Side-chain swaps in a nanobody against a phosphotransferase IIA component

The starting design was a 114-residue nanobody seated against a mostly helical face of the lichenan-specific phosphotransferase enzyme IIA component from Holdemania filiformis.

Target: MKMNQRDQKEMLNCSLEIIMHAGNARELCMAAVKKAMSNEMDEANAKLQEARVEFTEAHQSQTKLLTENAQAVSAEKVGIIPDILMVHAQDHFNAAYIDIDFSGLIIGLYQEVNALKEEIKELKTK

Starting binder: QVQLVESGGGLVQAEGSLRLSCLVSGDVFSSNIVGWYRQAPGKQREFVARINSLGSTTYADSVRGRFTISKDNSKKTLYLQMGSLQPEDTAVYYCRLLSKRTYWGQGTQVTVSS

Co-folded model of the target and the binder:
Amino acid sequence: MKMNQRDQKEMLNCSLEIIMHAGNARELCMAAVKKAMSNEMDEANAKLQEARVEFTEAHQSQTKLLTENAQAVSAEKVGIIPDILMVHAQDHFNAAYIDIDFSGLIIGLYQEVNALKEEIKELKTK
Amino acid sequence: QVQLVESGGGLVQAEGSLRLSCLVSGDVFSSNIVGWYRQAPGKQREFVARINSLGSTTYADSVRGRFTISKDNSKKTLYLQMGSLQPEDTAVYYCRLLSKRTYWGQGTQVTVSS
């Protein structure tokens, strides 16, 4: 089974969009966690929101492909046949999804750690 | 500038209840950990309860099951619902916000008579 050249070019473009936006989201997640480590929580939250915006861009490309596949299958046509680049793009997409969720939890964890460090510091002064 | 203002303290009979409020000025309330501390006469200030930006709560053992911390981000207000109050709970109660620096309120007196 073989997709036509127009659909193959569109899948390539979507794959590259997903890789770029997911990669940006992951980088912003790491930056957000680093800010939380130094208790810069307003900036950490701002960077995490930027990551969510980047992920939304990647999600739009993925939704387009899923919708086209569902329409083709419903019409009894050949659906999307992923190549190695699309598989790689899905790996980036899933990693960005996970990084966003866990970065939020890690920010909360650093709030607890920073609160405990201040309590220990106060105990050591007397 | 960040300011914290406590209210809701007062005199109450043992086994009674009170609700403390802390209004926080500034845009730092929702993203930072906030909590309650108390200081009884002649004692060091001690931790009571805290709530982080995810809504996760932590309590001192002496108040667990009797006190409930909560917050309302839209009102920038931290709450402490205190139940089953005992004379040992008598103290000045302070609101704290921890960001890059620590911010304290001026405190509100809670007095529990036997």

All three CDRs made contact. In CDR1, S31 and I33 met target Q111. In CDR2, R50, N52 and L54 lay along the target helix from L105 to E119. CDR3 touched that helix too, as well as the target loop at N39 and E40. Numbering is sequential along each chain, not an antibody scheme. Every structure and outcome here came from computation, not from an assay.

The first variant was R96T, in CDR3, where the arginine only grazed target A115, E118, E119 and E122. The predicted change in binding was a decrease. No reliable pose emerged, so it is only a guess that threonine was too small to fill the space.

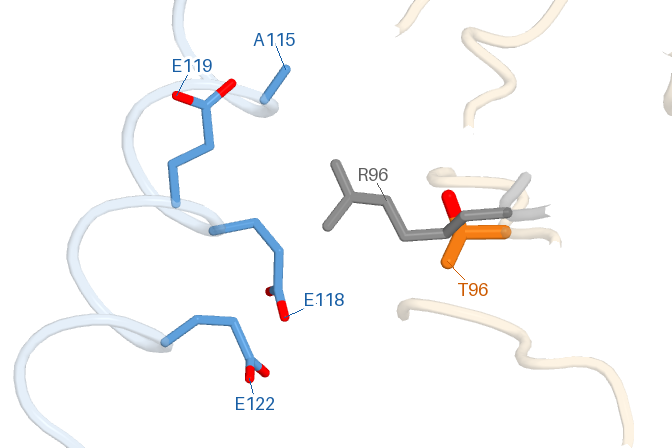
R96T beside target A115, E118, E119 and E122, with the old side chain gray, the new one orange and target residues blue. The close-ups each come from a single predicted structure, whose polar contacts are dashed; the discussion ignores those that don't recur across predictions.

D27H changed a CDR1 aspartate that brushed target D42. In the model, it appeared to leave binding no better or worse. The histidine hydrogen-bonded to D42 and binder S31 settled against target N45, but binder I33 lost target A115, perhaps offsetting the gains. The swap was not kept.

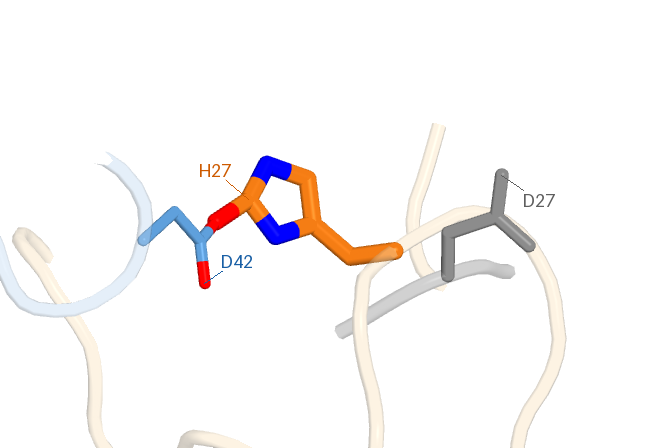
D27H beside target D42.

L98F enlarged a CDR3 leucine lying against target N114, A115 and E118. It made for a binder of about the same predicted strength, and leucine stayed. The ring retained only A115 while binder S31 picked up target N45, possibly an even trade.

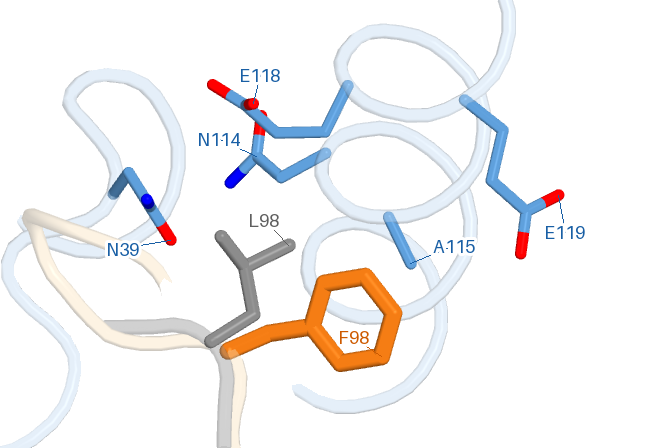
L98F with target N39, N114, A115, E118 and E119.

S56W replaced a CDR2 serine that scarcely reached target E112. Given this swap, the model expected improved binding. The tryptophan rested on target L105 and L109, probably burying hydrophobic surface that serine could not cover. This variant became the baseline.

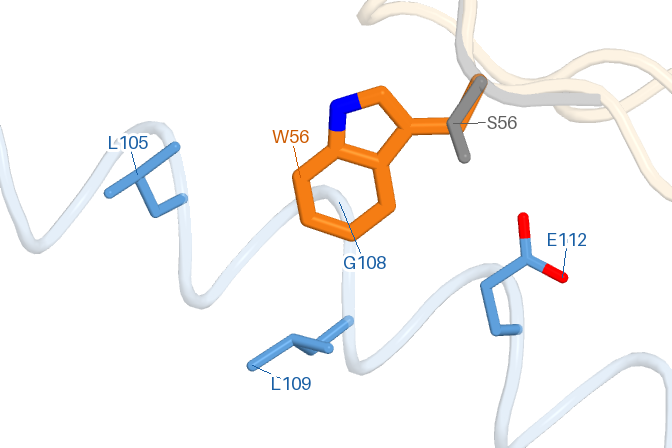
S56W with target L105, G108, L109 and E112.

N52D altered a CDR2 asparagine that sat against target Q111 and hydrogen-bonded to E112. The computed effect on binding was a large decrease, and the binder could not be placed with confidence. Aspartate lacks the amide's hydrogen-bond donor and would likely repel the glutamate.

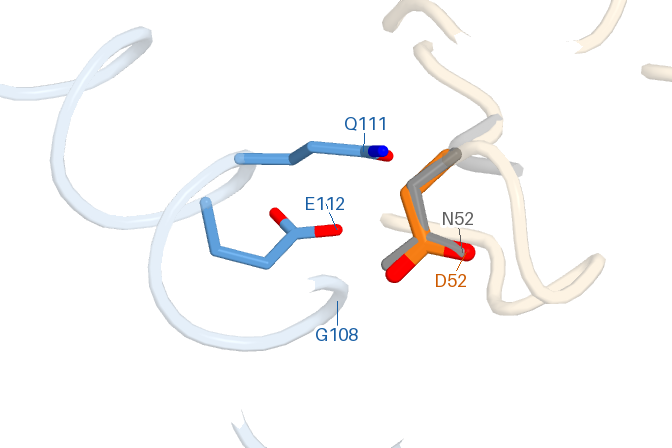
N52D laid onto the earlier pose, near target Q111 and E112.

R50A/S99I changed two loops. In CDR2, R50 had formed salt bridges with target E112 and E119, and in CDR3, S99 had a backbone hydrogen bond with target N39. In the model, the pair appeared to leave the binder far worse at binding, with no dependable pose. The missing salt bridges are a plausible cause, but neither swap was tested alone.

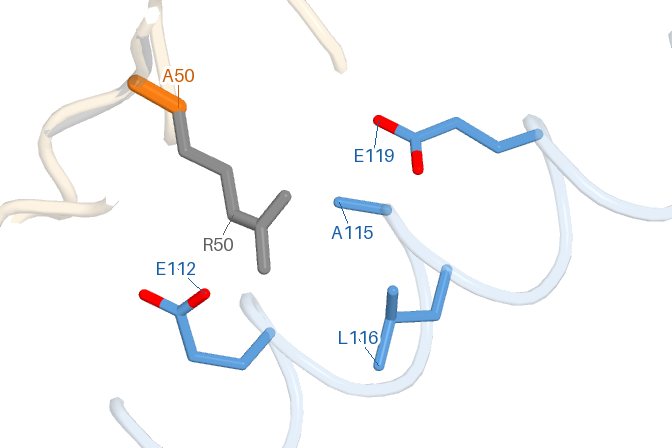
R50A laid onto the earlier pose, near target E112, A115 and E119.

D27E lengthened the CDR1 acid at the fringe of target D42. It made for an essentially unchanged binder in the prediction and was set aside. Glutamate also only skimmed D42, so the interface presumably saw little difference.

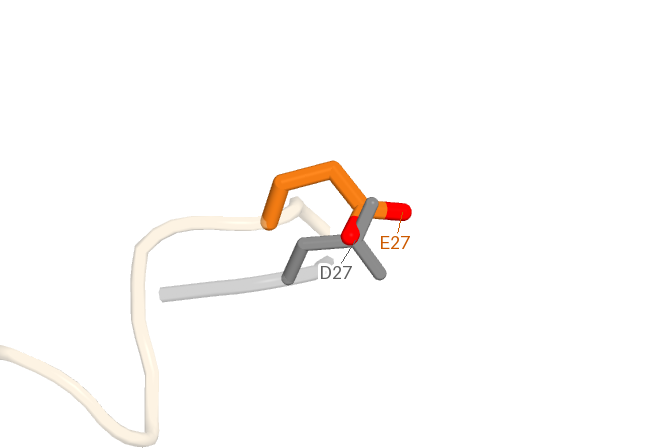
D27E, with no target residue close enough to be drawn.

L54D put an acid in place of the CDR2 leucine resting on target L105 and G108. The model expected greatly diminished binding and gave no trustworthy pose. Burying a charge against that nonpolar patch would probably be costly.

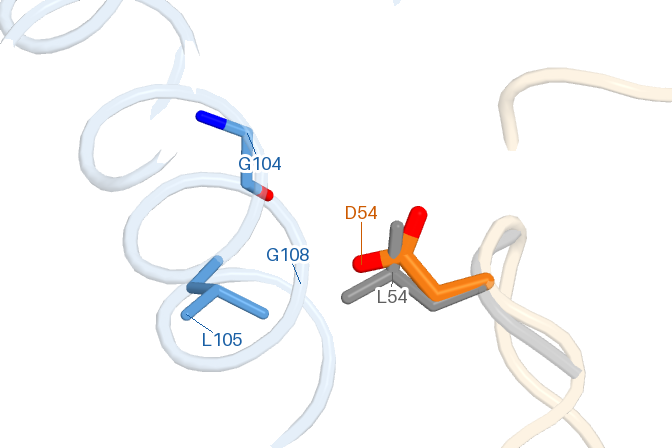
L54D laid onto the earlier pose, near target G104, L105 and G108.

L54F tried an aromatic ring at the same contact with target L105 and G108. Predicted binding decreased, though less severely. The ring kept G108 but exchanged L105 for target G104 and I107. Binder W56 and T102 gained contacts, while binder I33 lost target E112 and A115. The extra bulk may have shifted the binder's seating, and the baseline kept its leucine.

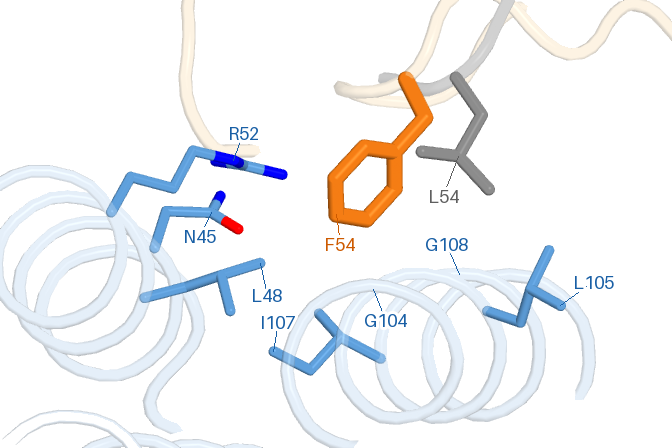
L54F with target residues including G104, L105, I107 and G108.

N52F returned to the asparagine touching target Q111 and E112. In the model, it appeared to leave the binder much worse at binding, without a credible pose. Phenylalanine cannot supply the hydrogen bond and may also have crowded the helix.

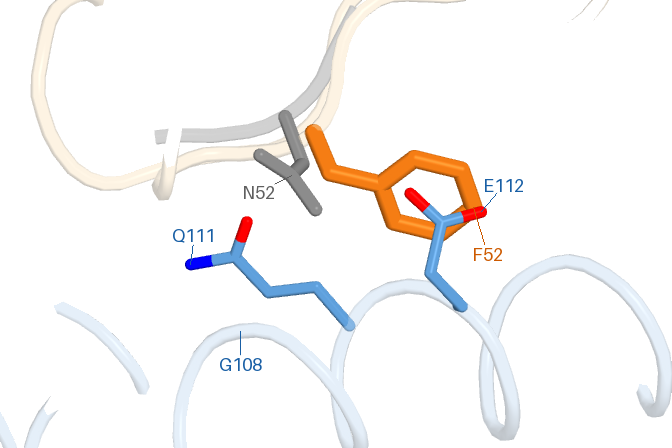
N52F laid onto the earlier pose, near target G108, Q111 and E112.

K100N replaced a CDR3 lysine that leaned on target E40. Against the target, it made for a better predicted binder. The asparagine nestled against target E40 and D42 and hydrogen-bonded to E43 and the backbone of M41 and D42. Binder S31 and N32 gained bonds to target N45, although binder I33, N52 and S99 gave up some contact. A shorter polar side chain seemed to fit the start of this target helix better. The baseline now carried S56W/K100N.

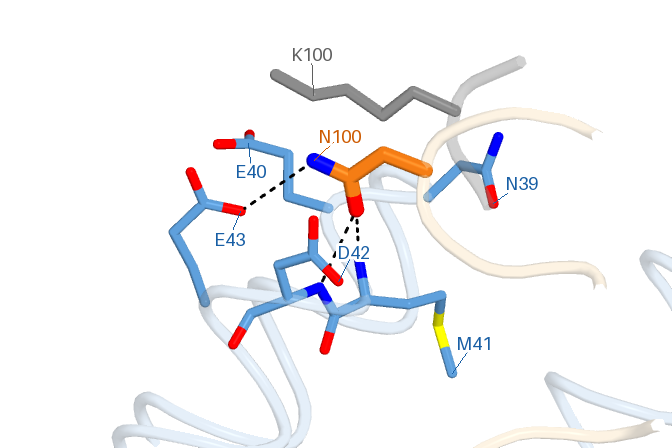
K100N with target N39 through E43.

I33V trimmed a CDR1 isoleucine in contact with target Q111 and E112. Given this swap, the model expected diminished binding. Valine reached only Q111. In the binder framework, Y37 lost its packing against target E119 and Q44 its bond to the backbone of target L123. The missing methyl group may have helped seat the wider interface.

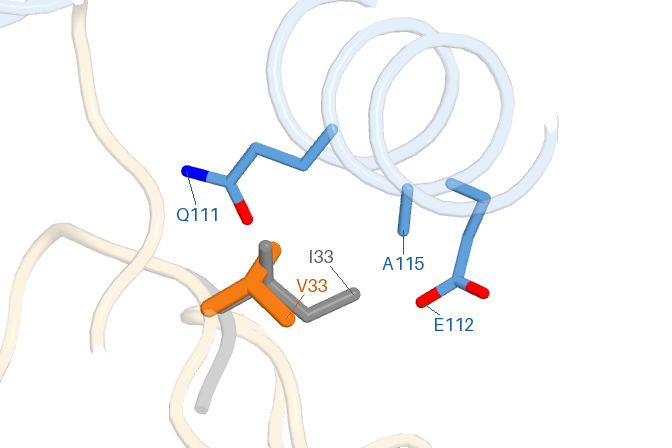
I33V with target Q111, E112 and A115.

R50L/L54P replaced both the arginine that bridged target E112 and E119 and touched A115, and the leucine on target L105 and G108. Predicted binding fell steeply, and no pose was reliable. Lost charge pairing, lost packing or a proline-distorted CDR2 could each have contributed.

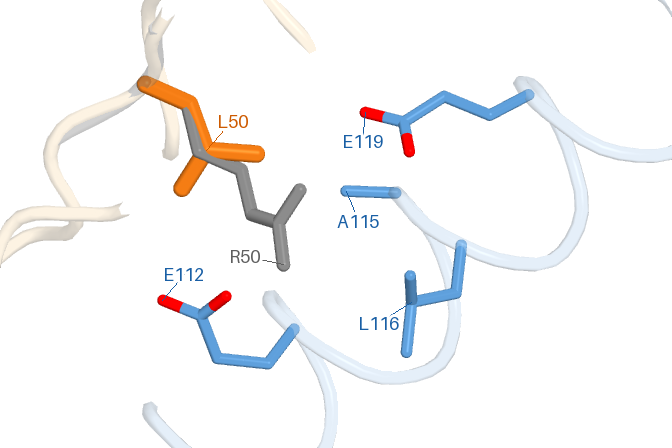
R50L laid onto the earlier pose, near target E112, A115 and E119.

N32V/R50Y changed the CDR1 asparagine bonded to target N45, along with that same bridging arginine. In the model, this appeared to leave the binder far worse at binding, with its placement uncertain. Tyrosine cannot form the salt bridges, nor valine a side-chain hydrogen bond, so either swap might have been responsible.

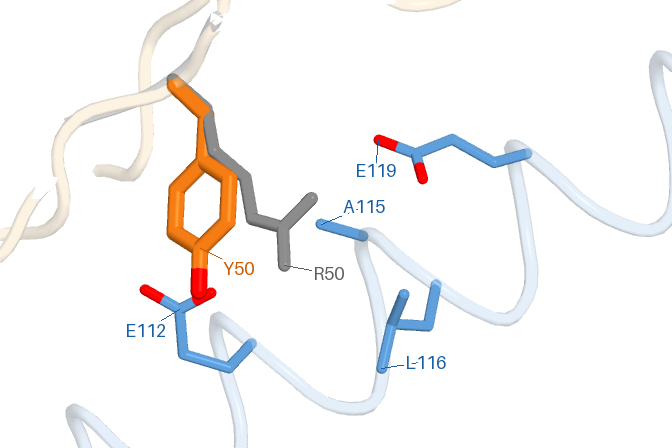
R50Y laid onto the earlier pose, near target E112, A115 and E119.

N100S shortened the CDR3 asparagine engaging target E40 through E43. It made for a binder predicted to be about as strong. Serine kept the bonds to the backbone of target M41 and D42 while losing E40 and E43, and both it and binder S99 made new bonds to D42. This suggested that the backbone bonds were the useful feature. The baseline retained N100.

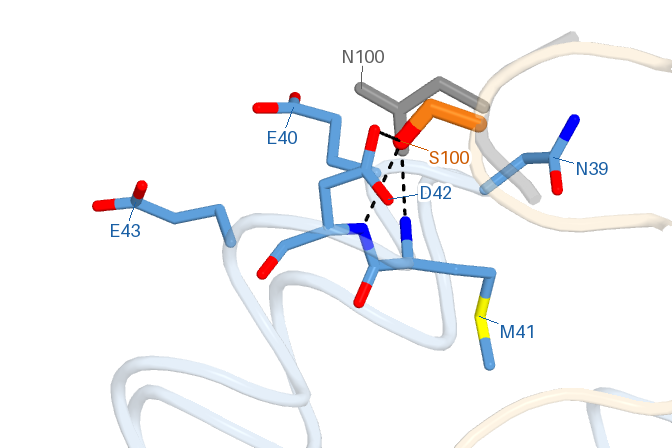
N100S with target N39 through E43.

N52A/R96T removed the asparagine bonded to target E112 and the arginine grazing target A115 and E118. The model expected sharply diminished binding and offered no convincing pose. R96T had already hurt alone, as had other swaps at binder position 52, so both may have contributed.

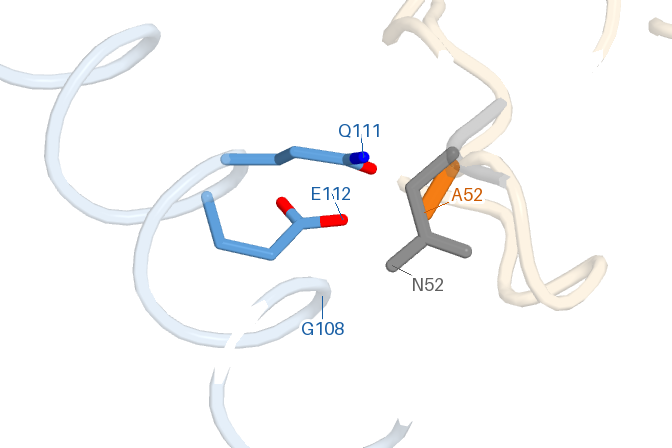
N52A laid onto the earlier pose, near target G108, Q111 and E112.

N52D was then tried on the S56W/K100N baseline, where the asparagine still bonded to target E112. The predicted change was again a large decrease in binding, with no settled pose. The added CDR3 contacts apparently could not compensate for one acid facing another.

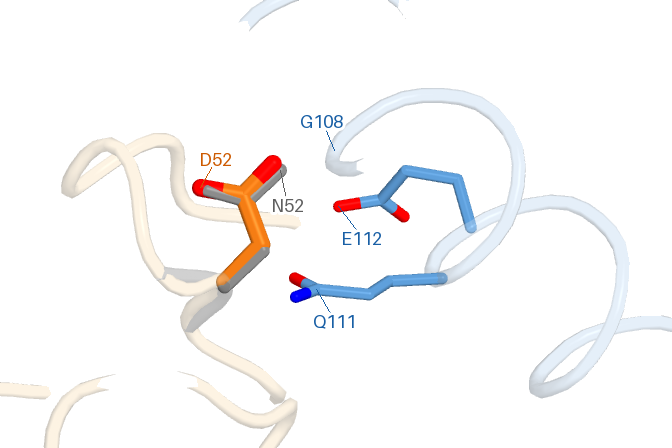
N52D laid onto the earlier pose, near target G108, Q111 and E112.

D27K/R96W changed a CDR1 aspartate that by then had no consistent target contact, and the CDR3 arginine brushing target A115 and E118. In the model, the pair appeared to leave the binder better at binding, and both were kept. K27 formed a salt bridge with target D42, W96 lay against target A115, and binder T102 bonded to target E118. Binder N32 and Y37 lost their hydrogen bonds to target N45 and E119, and binder I33 slipped off target E112. Charge pairing and added packing are both plausible reasons, but neither swap was isolated.

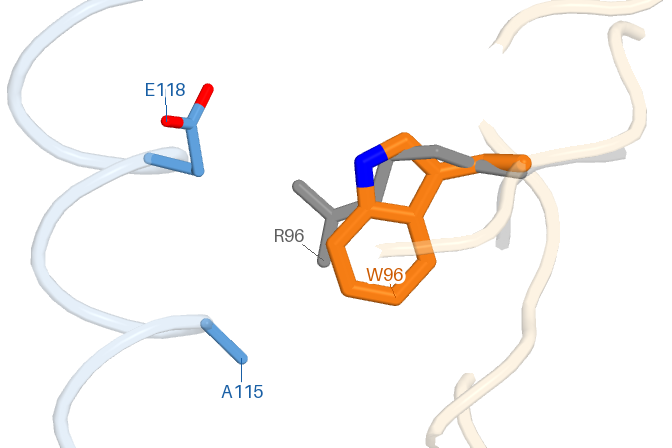
R96W with target A115 and E118.

The best design overall was D27K/S56W/R96W/K100N, which had a confidently modelled interface and was predicted to bind far better than the start.

Final binder: QVQLVESGGGLVQAEGSLRLSCLVSGKVFSSNIVGWYRQAPGKQREFVARINSLGWTTYADSVRGRFTISKDNSKKTLYLQMGSLQPEDTAVYYCWLLSNRTYWGQGTQVTVSS

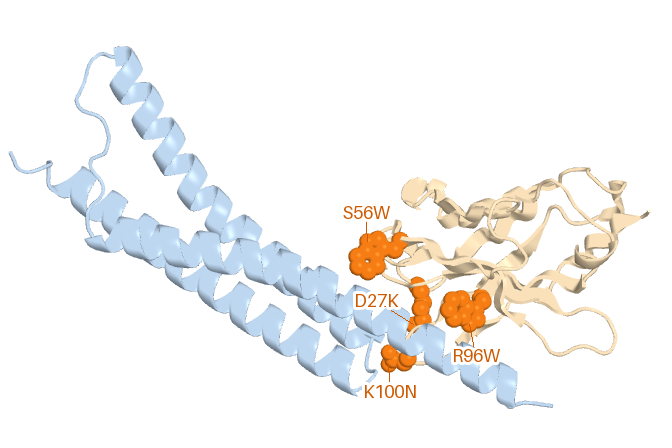
The final complex, with the target pale blue, the binder pale orange and the side chains that differ from the start as orange spheres.

For this target, the predictions favored a binder anchored by CDR2. That meant arginine at 50 between target E112 and E119, asparagine at 52 bonded to target E112, leucine at 54 on target L105 and G108, and tryptophan at 56 over target L109. The case for R50 rested on its contacts and on double swaps only.

Around that core, they favored isoleucine over valine at binder position 33, and a small, neutral polar residue at 100, asparagine or serine, to reach the backbone of target M41 and D42. Lysine at 27 and tryptophan at 96 were favored as a pair. The binder changes to avoid, by these predictions, were acids at 52 or 54, phenylalanine at either, threonine at 96 and, probably, giving up the positive charge at 50.